Fitting a nanobody to a RelE/ParE family toxin

A protein surface that mixes hydrocarbon with charge poses a problem: a binder must cover nonpolar side chains without stranding polar groups away from water. The target here, a type II toxin-antitoxin system RelE/ParE family toxin from Alphaproteobacteria, offers such a surface, with leucine, isoleucine and valine lying among acidic and basic residues. All structures and outcomes below come from computer prediction, not from an assay.

Target sequence: MRWKIVVHQKALEEIDNLPVEMRAKLARLLEIIQSVGPLGLCEPYAKSLGQKLWEIRLRGKDGIARVIYVALSNQTVGILHAFIKKTQKTPKQALDCAKKRLKEL

Starting nanobody: DVQLVESGGGVVQPGGSLRLSCVASGYGYTFLMMGWYRQAPGKEREKVAHINLLGRPTYADSAKGRFTISRDESKNTVYLQMNSLRPEDTAAYYCRAFSFPDMEFYWGQGTLVTVSS

The predicted pose of the binder on its target:
Amino acid sequence: MRWKIVVHQKALEEIDNLPVEMRAKLARLLEIIQSVGPLGLCEPYAKSLGQKLWEIRLRGKDGIARVIYVALSNQTVGILHAFIKKTQKTPKQALDCAKKRLKEL
Amino acid sequence: DVQLVESGGGVVQPGGSLRLSCVASGYGYTFLMMGWYRQAPGKEREKVAHINLLGRPTYADSAKGRFTISRDESKNTVYLQMNSLRPEDTAAYYCRAFSFPDMEFYWGQGTLVTVSS
């Protein structure tokens, strides 16, 4: 039972810009999702944002990264947005960004 | 290690067609995104098209309607069918992929496309 991971084009760029420690942590969490699905991540690692959207928080020495993802049909998870909290994006702005990108997956 | 190998470039007259192929290799890797970029002499490298694991393509404006990207997930291969080629499409064409679990972008070596009379 393997889940497919897809990533929005702009989220790929955002992930590439994360510090290497945060990318490594994200990769480990995505391997869990790939193996057992998004329910394999529980609080405090993932929080529901409503409307099938979820958020992962990754702590590193350079701050906290937030990664917004969606559970899709057919055992698929979409990665929509990745950013470091210090970039001053409000929760609503981040959620609106993710909702827009969901339409573009 | 991940490697991307392009093929299919060549010389063609305006209005002609070419099909580019890129094979990604690397045991244990999944390629979450594969795509094509190009760079004409003296210009910056620019996106042409990319395609995700769901098969959803995205095109630059210059490619829409003329180019088609597709992928064969079983062979880790991405294709770019280029039709109605114009002299301004002359460039080195590069495959790019984002691999998992290493979370890295990779580039191919490029294949040259020349469109001239």
């Amino acid at each position: 039972m393997r889940w497919k991971i897809v990533v929005h084009q702009k989220a790929l760029e955002e992930i590439d810009n994360l510090p290497v420690e945060m990318r490594a942590k994200l990769a480990r969490l995505l391997e869990i999702i790939q193996s057992v699905g998004p329910l394999g991540l529980c609080e405090p690692y993932a929080k529901s944002l409503g409307q099938k959207l979820w958020e992962i928080r990754l702590r590193g020495k350079d701050g906290i990264a937030r990664v917004i993802y969606v559970a899709l049909s057919n055992q698929t998870v979409g990665i929509l947005h990745a950013f470091i909290k210090k970039t001053q994006k409000t929760p609503k702005q981040a959620l609106d960004c993710a909702k827009k990108r969901l339409k573009e997956l | 290690d991940v490697q991307l190998v392009e093929s299919g470039g060549g010389v063609v007259q305006p209005g002609g067609s070419l099909r580019l192929s890129c094979v990604a290799s690397g045991y244990g890797y999944t390629f979450l995104m594969m795509g094509w970029y190009r760079q004409a002499p003296g210009k910056e490298r620019e996106k042409v098209a990319h395609i995700n694991l769901l098969g959803r393509p995205t095109y630059a404006d210059s490619a829409k309607g003329r180019f088609t990207i597709s992928r064969d997930e079983s062979k880790n291969t991405v294709y770019l069918q280029m039709n109605s080629l114009r002299p301004e499409d002359t460039a080195a064409y590069y495959c790019r992929a984002f691999s998992f679990p290493d979370m890295e972008f990779y580039w191919g070596q490029g294949t040259l496309v020349t469109v001239s009379s």

Residues are numbered sequentially along each chain, not by an antibody convention. Each trial mutates the best binder so far, called the baseline, and is compared with it. CDR1, CDR2 and CDR3 are the nanobody's binding loops.

In the first trial, Arg56Lys/Phe100Arg is a probable large impairment. In the baseline, CDR2's Arg56 hydrogen-bonds to the backbone of the target's Leu105, and CDR3's Phe100 rests on its Ile5, Ala27, Leu30 and Glu31. The variant cannot be placed reliably. A charge beside that largely nonpolar patch may be costly, but the lysine could also contribute.

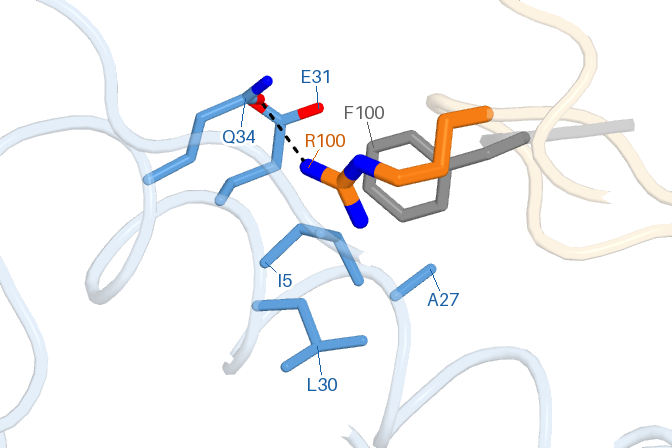
Phe100Arg near target Ile5, Ala27, Leu30, Glu31 and Gln34, with the old side chain gray, the new one orange and target residues blue. Each close-up shows one of several predicted models, with close polar atoms joined by dashes; only those that persist from model to model count as bonds in the text.

If Asn52Arg/Leu53Tyr is applied to CDR2, binding is predicted to fall sharply. Asn52 only grazed the target's Leu105, whereas arginine reaches its His8 and Gln9. Tyrosine, however, gives up leucine's packing on target Lys4, while the binder's Arg56 loses its hold on Leu105 and its Phe105 leaves target Leu12. Two larger side chains may displace the loop.

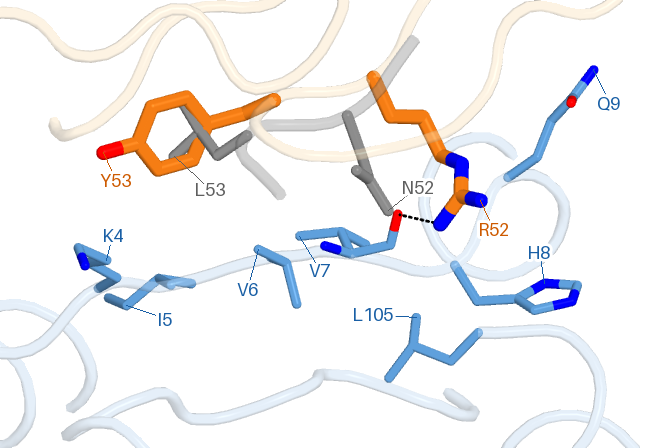
Asn52Arg/Leu53Tyr beside target Lys4 through Gln9 and Leu105.

In silico, the Phe98Ser/Pro101Ile variant's affinity declines steeply from the baseline. These CDR3 residues lay against the target's Leu12 and Glu31, respectively, and no dependable complex emerges without them. Serine removes a broad nonpolar face and isoleucine lifts proline's backbone restraint, so either could unsettle the loop.

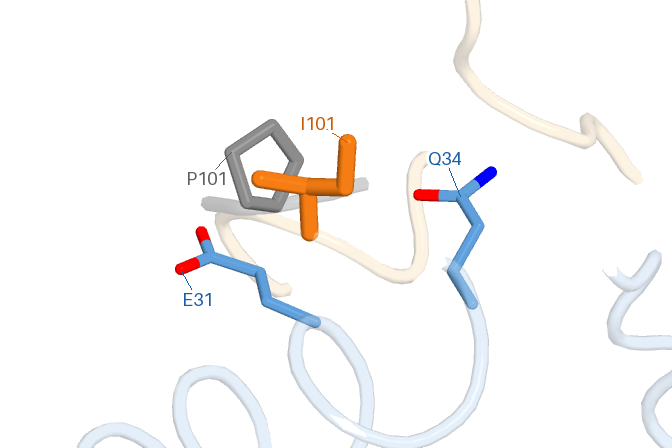
Pro101Ile near target Glu31 and Gln34.

Met103Leu/Glu104Ser, in CDR3, is a probable improvement in binding. Leucine keeps methionine's contacts with the target's Ile15, Leu26, Ala27 and Leu30, and the binder's Phe98 now reaches Ile15 too. Glu104 formed a salt bridge with target Arg23 but sat near the like-charged Asp16, which serine merely brushes. Relief of that repulsion may outweigh the lost bridge, though leucine's share is unknown. The pair enters the baseline.

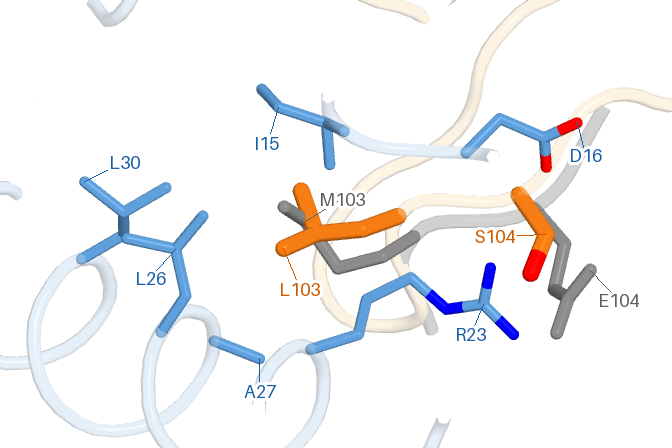
Met103Leu/Glu104Ser among target Ile15, Asp16, Arg23, Leu26, Ala27 and Leu30.

With Leu54Val/Asp102Ser applied, binding is expected to go up. In CDR2, valine keeps leucine's contact with the target's Val6 and adds Lys4. In CDR3, serine only skims target Arg23, as aspartate did. The binder's Phe100 gains packing on Ala27 and its Phe105 a backbone hydrogen bond to Asp16, while Pro101 eases off Glu31. The loops may be seated better, and both mutations are carried forward.

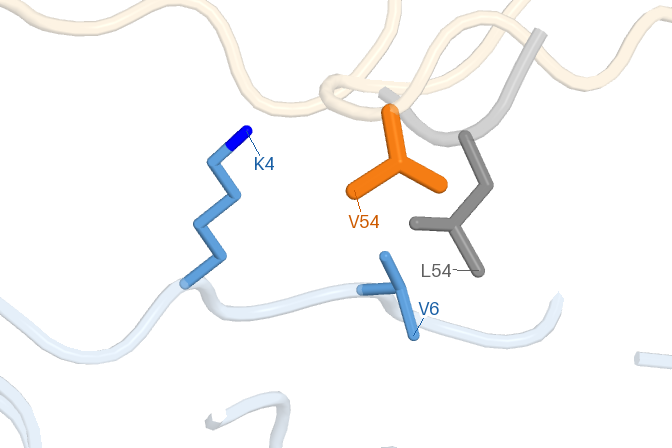
Leu54Val beside target Lys4 and Val6.

The computed affinity of Phe98His/Pro101Gln drops far below the baseline. Histidine still meets the target's Leu12 but loses Ile15, and glutamine, like proline, hardly engages the target. The binder's Leu32 gains target Val7 and Leu12, while its Phe100 loses Ala27. A more polar ring may cover the nonpolar helix face poorly, although proline's removal is again a rival explanation.

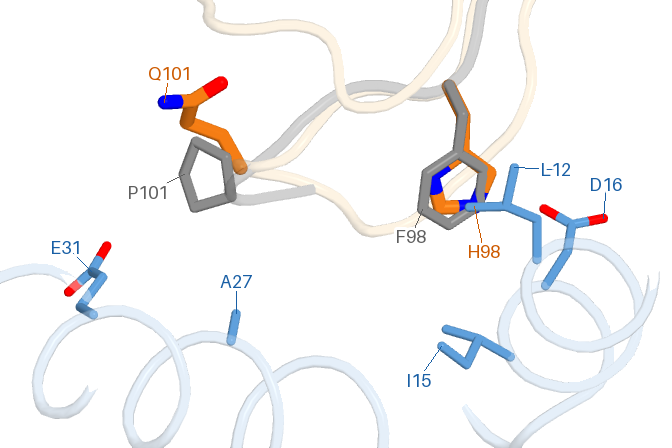
Phe98His/Pro101Gln near target Leu12, Ile15, Asp16, Ala27 and Glu31.

Met33Ile, in CDR1, probably weakens binding a great deal. Both side chains touch the target's Leu12, so the visible changes lie elsewhere: the binder's Phe100 leaves target Ala27 and Gln34, and its Phe105 loses the hydrogen bond to Asp16. Long, flexible methionine may support the placement of CDR3 in a way that branched isoleucine cannot.

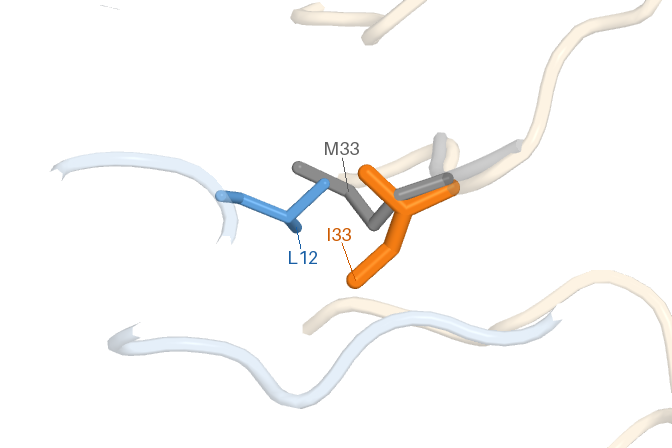
Met33Ile beside target Leu12.

If Phe98Tyr/Leu103Glu is introduced, predicted binding goes down sharply, and the complex has no trustworthy arrangement. Phe98 covered the target's Leu12 and Ile15, while Leu103 nestled among its Ile15, Arg23, Leu26, Ala27 and Leu30. Burying a carboxylate in this mostly hydrocarbon pocket is a plausible cause, but tyrosine's added hydroxyl cannot be excluded.

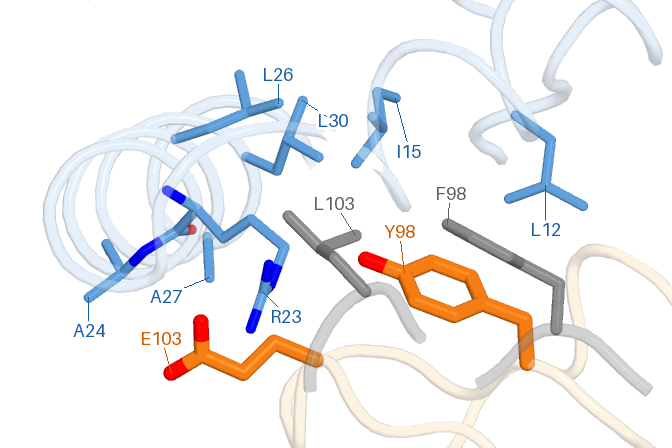
Phe98Tyr/Leu103Glu among target Leu12, Ile15, Arg23, Ala24, Leu26, Ala27 and Leu30.

In silico, the Leu53Asn variant's affinity improves over the baseline. By this stage the CDR2 leucine makes only glancing contact with the target's Ile5. Asparagine hydrogen-bonds to that residue's backbone, although the binder's Leu32 stops packing on it. An exposed strand backbone offers polar groups that a small amide can satisfy and hydrocarbon cannot, which likely explains the gain. Asn53 is retained.

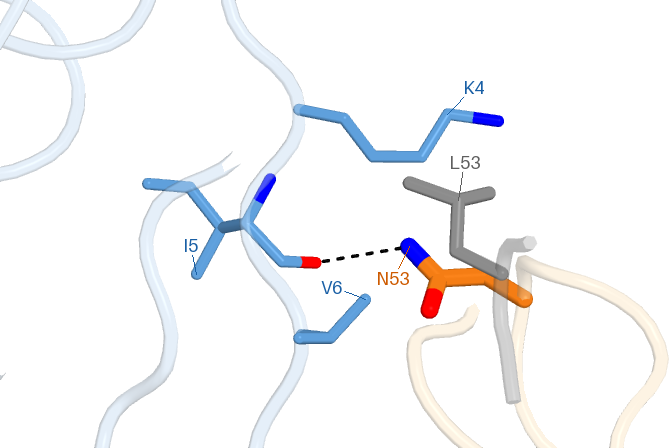
Leu53Asn beside target Lys4, Ile5 and Val6.

Arg56Trp/Phe100Trp is a probable impairment. Trp56 forfeits arginine's hydrogen bond and packing at the target's Leu105 and scarcely reaches Val6. Trp100 keeps target Leu30 and Glu31 but trades Ala27 and Gln34 for Ile5. New hydrogen bonds from the binder's Ser102 and Ser104 to Arg23 apparently do not compensate, and the cost cannot be divided between the two tryptophans.

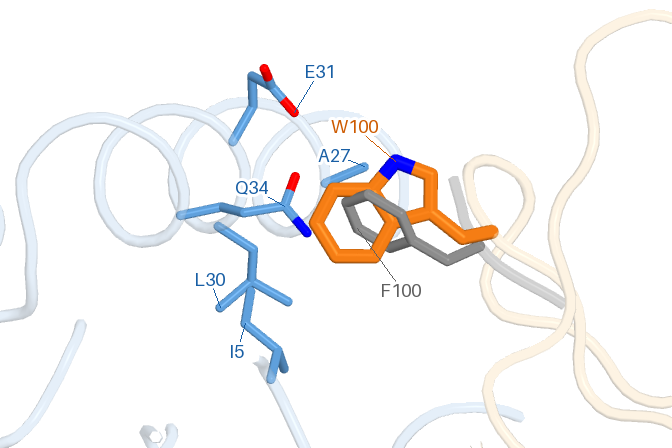
Phe100Trp near target Ile5, Ala27, Leu30, Glu31 and Gln34.

If Phe100Asn is applied, binding is predicted to stay about flat. The ring's packing across the target's Ala27, Leu30, Glu31 and Gln34 gives way to a hydrogen bond with Gln34. A well-placed polar contact can apparently substitute for a broad nonpolar one here. With no clear gain, the baseline keeps phenylalanine.

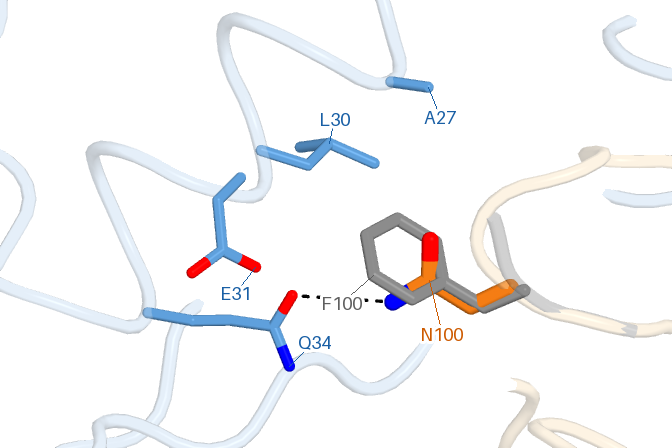
Phe100Asn near target Ala27, Leu30, Glu31 and Gln34.

Modelled affinity for Leu103Pro declines greatly. Proline still touches the target's Ile15 and Ala27 but misses Arg23, Leu26 and Leu30. Neighbouring binder residues gain contacts, including a hydrogen bond from Ser104 to target Asp16. These seem unable to offset an underfilled pocket and, perhaps, a backbone bent by the proline ring.

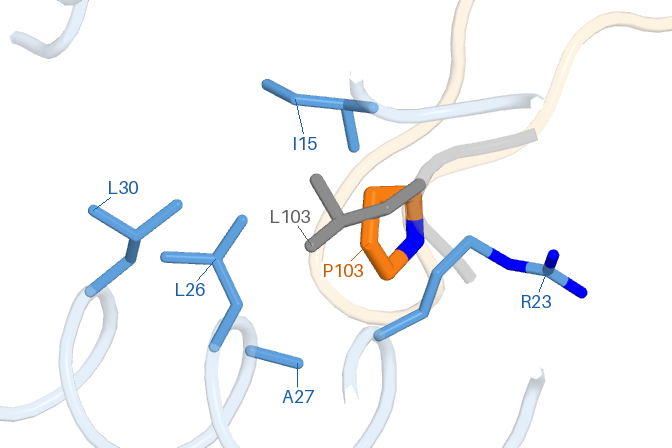
Leu103Pro among target Ile15, Arg23, Leu26, Ala27 and Leu30.

Ser102Phe/Leu103Asp is likely to impair binding severely, and no convincing complex is obtained. Ser102 lay at the fringe of the target's Arg23, while Leu103 filled the adjacent pocket. As with glutamate, an acid at binder position 103 would shed water with little in return, though the bulky Phe102 may also interfere.

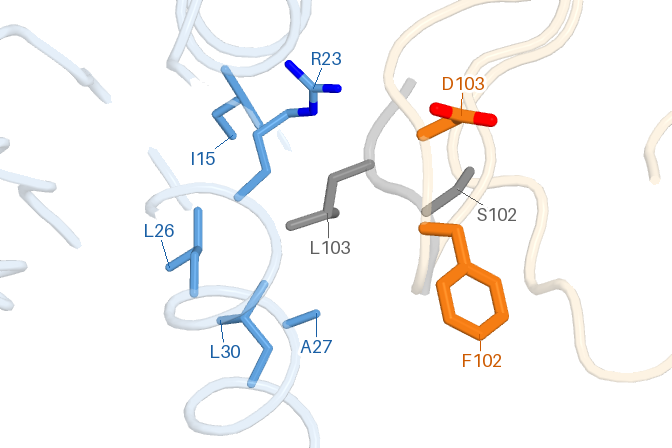
Ser102Phe/Leu103Asp laid onto the earlier design's pose, near target Ile15, Arg23, Leu26, Ala27 and Leu30.

If Leu103Phe is made, binding is expected to go down markedly. Phenylalanine touches the same target residues as leucine and adds a backbone hydrogen bond to Arg23. The binder's Thr58, Phe100 and Ser104 also gain contacts, while its Phe105 loses the hydrogen bond to Asp16. The contacts alone do not explain so large a decline; the rigid ring may simply fit the pocket badly.

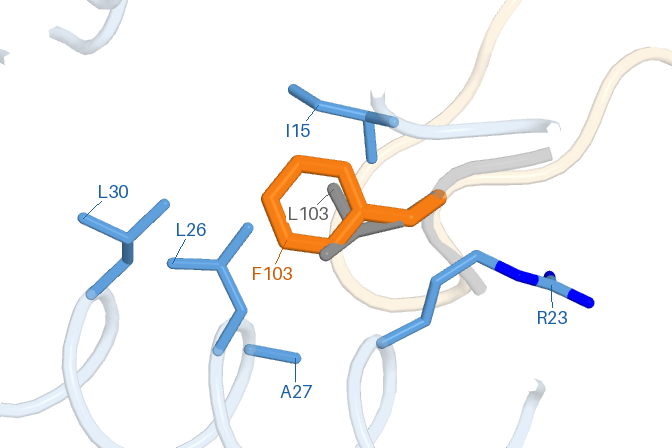
Leu103Phe among target Ile15, Arg23, Leu26, Ala27 and Leu30.

In silico, Met33Gly/Phe100Leu has lower affinity than the baseline. Glycine abandons the target's Leu12, and leucine retains only Leu30 from phenylalanine's patch. The hydrogen bond to target Gln9 passes from the binder's His50 to Thr58, while its Arg56 and Ser102 gain contacts with Glu104 and Arg23, respectively. Reduced nonpolar coverage at either mutated position could account for the loss.

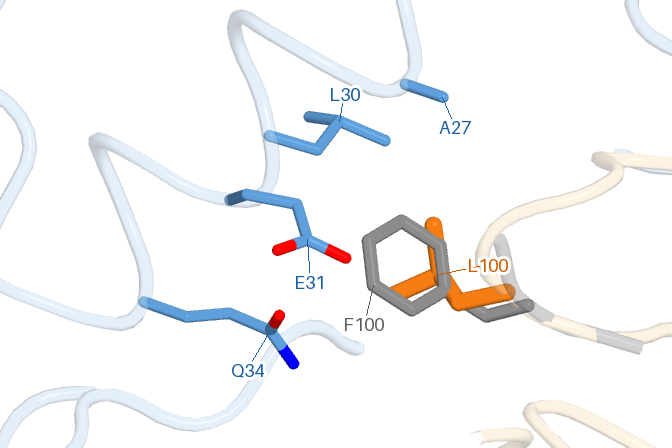
Phe100Leu near target Ala27, Leu30, Glu31 and Gln34.

Arg96Thr/Phe98Ile, in CDR3, is a probable major setback for binding. Threonine loses arginine's salt bridge to the target's Glu13, and isoleucine keeps Leu12 but not Ile15. The binder's Leu103 also leaves Ile15 and Arg23, and its Phe105 leaves Leu12. Despite new packing by binder Leu32, Phe100 and Pro101, the loop seems to loosen from this helix, through either mutation or both.

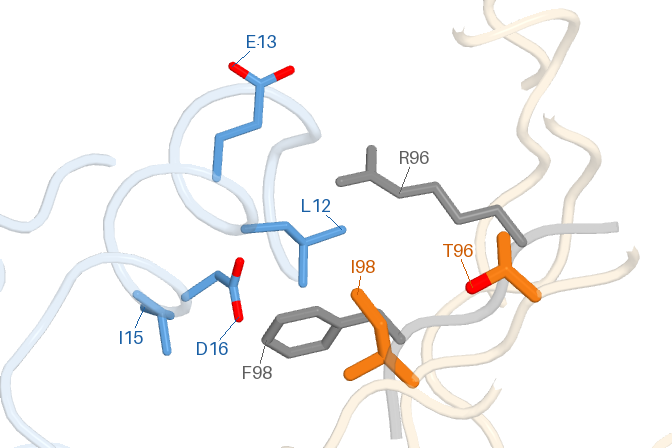
Arg96Thr/Phe98Ile near target Leu12, Glu13, Ile15 and Asp16.

With Phe100Val applied, predicted binding goes down. Valine only grazes the target's Gln34, where phenylalanine also covered Ala27, Leu30 and Glu31. The comparison with asparagine is instructive: valine appears too short to pack as the ring does, and its side chain cannot supply a hydrogen bond instead.

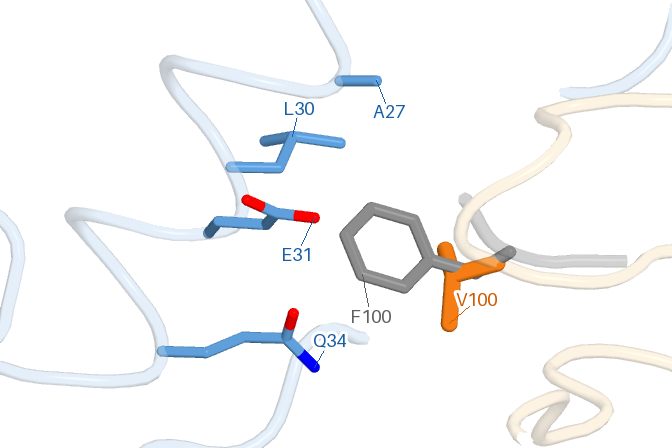
Phe100Val near target Ala27, Leu30, Glu31 and Gln34.

In silico, the His50Asn variant's affinity is roughly on par with the baseline. In CDR2, asparagine preserves histidine's hydrogen bond to the target's Gln9 but not its packing there. The bond therefore seems to matter more than the ring. The baseline keeps histidine.

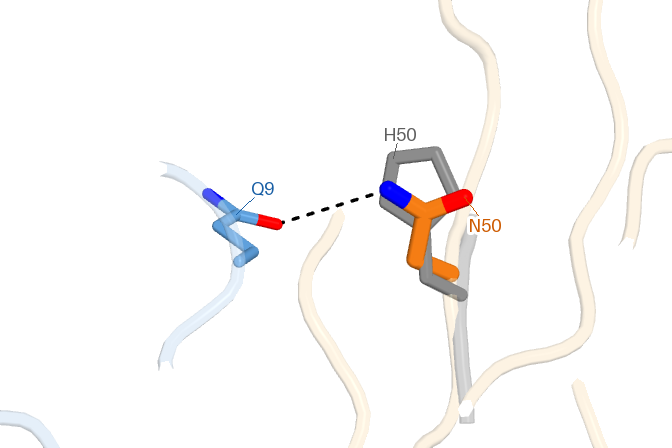
His50Asn beside target Gln9.

The best design overall carries Leu53Asn/Leu54Val/Asp102Ser/Met103Leu/Glu104Ser. It is predicted to bind far better than the starting nanobody, through a confidently modelled interface.

Final nanobody: DVQLVESGGGVVQPGGSLRLSCVASGYGYTFLMMGWYRQAPGKEREKVAHINNVGRPTYADSAKGRFTISRDESKNTVYLQMNSLRPEDTAAYYCRAFSFPSLSFYWGQGTLVTVSS

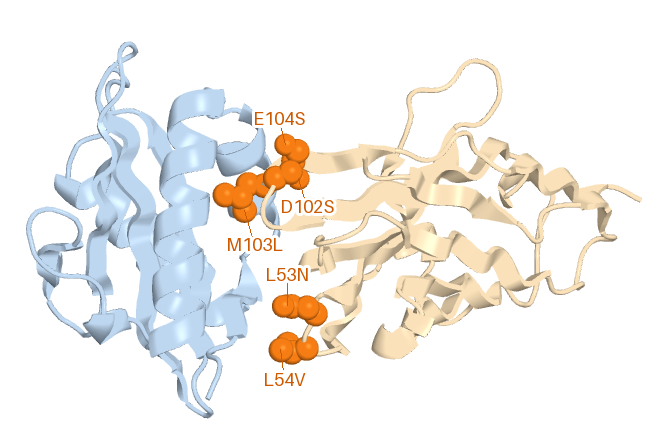
The whole final complex, with the target pale blue, the binder pale orange and side chains that differ from the start as orange spheres.

The predictions favor a binder that fits nonpolar side chains closely to the target's helices and surrounds them with polar contacts. Binder position 103 suits a medium-sized aliphatic residue, here leucine, in the pocket of target Ile15, Arg23, Leu26, Ala27 and Leu30. Binder Met33, Phe98 and Phe105 cover target Leu12. Position 100 accepts either phenylalanine across the helix or asparagine bonded to target Gln34.

Around this core, the models favor asparagine at binder position 53 for the target's Ile5 backbone, and histidine or asparagine at 50 for its Gln9. They also support Val54 against the target strand, serines at 102 and 104, Arg56 at target Leu105 and Arg96 at target Glu13, although these, like Phe98, were changed only in pairs. The predictions argue against proline, phenylalanine and probably acids at 103, isoleucine at 33, valine at 100, and perhaps added bulk at 52 and 53.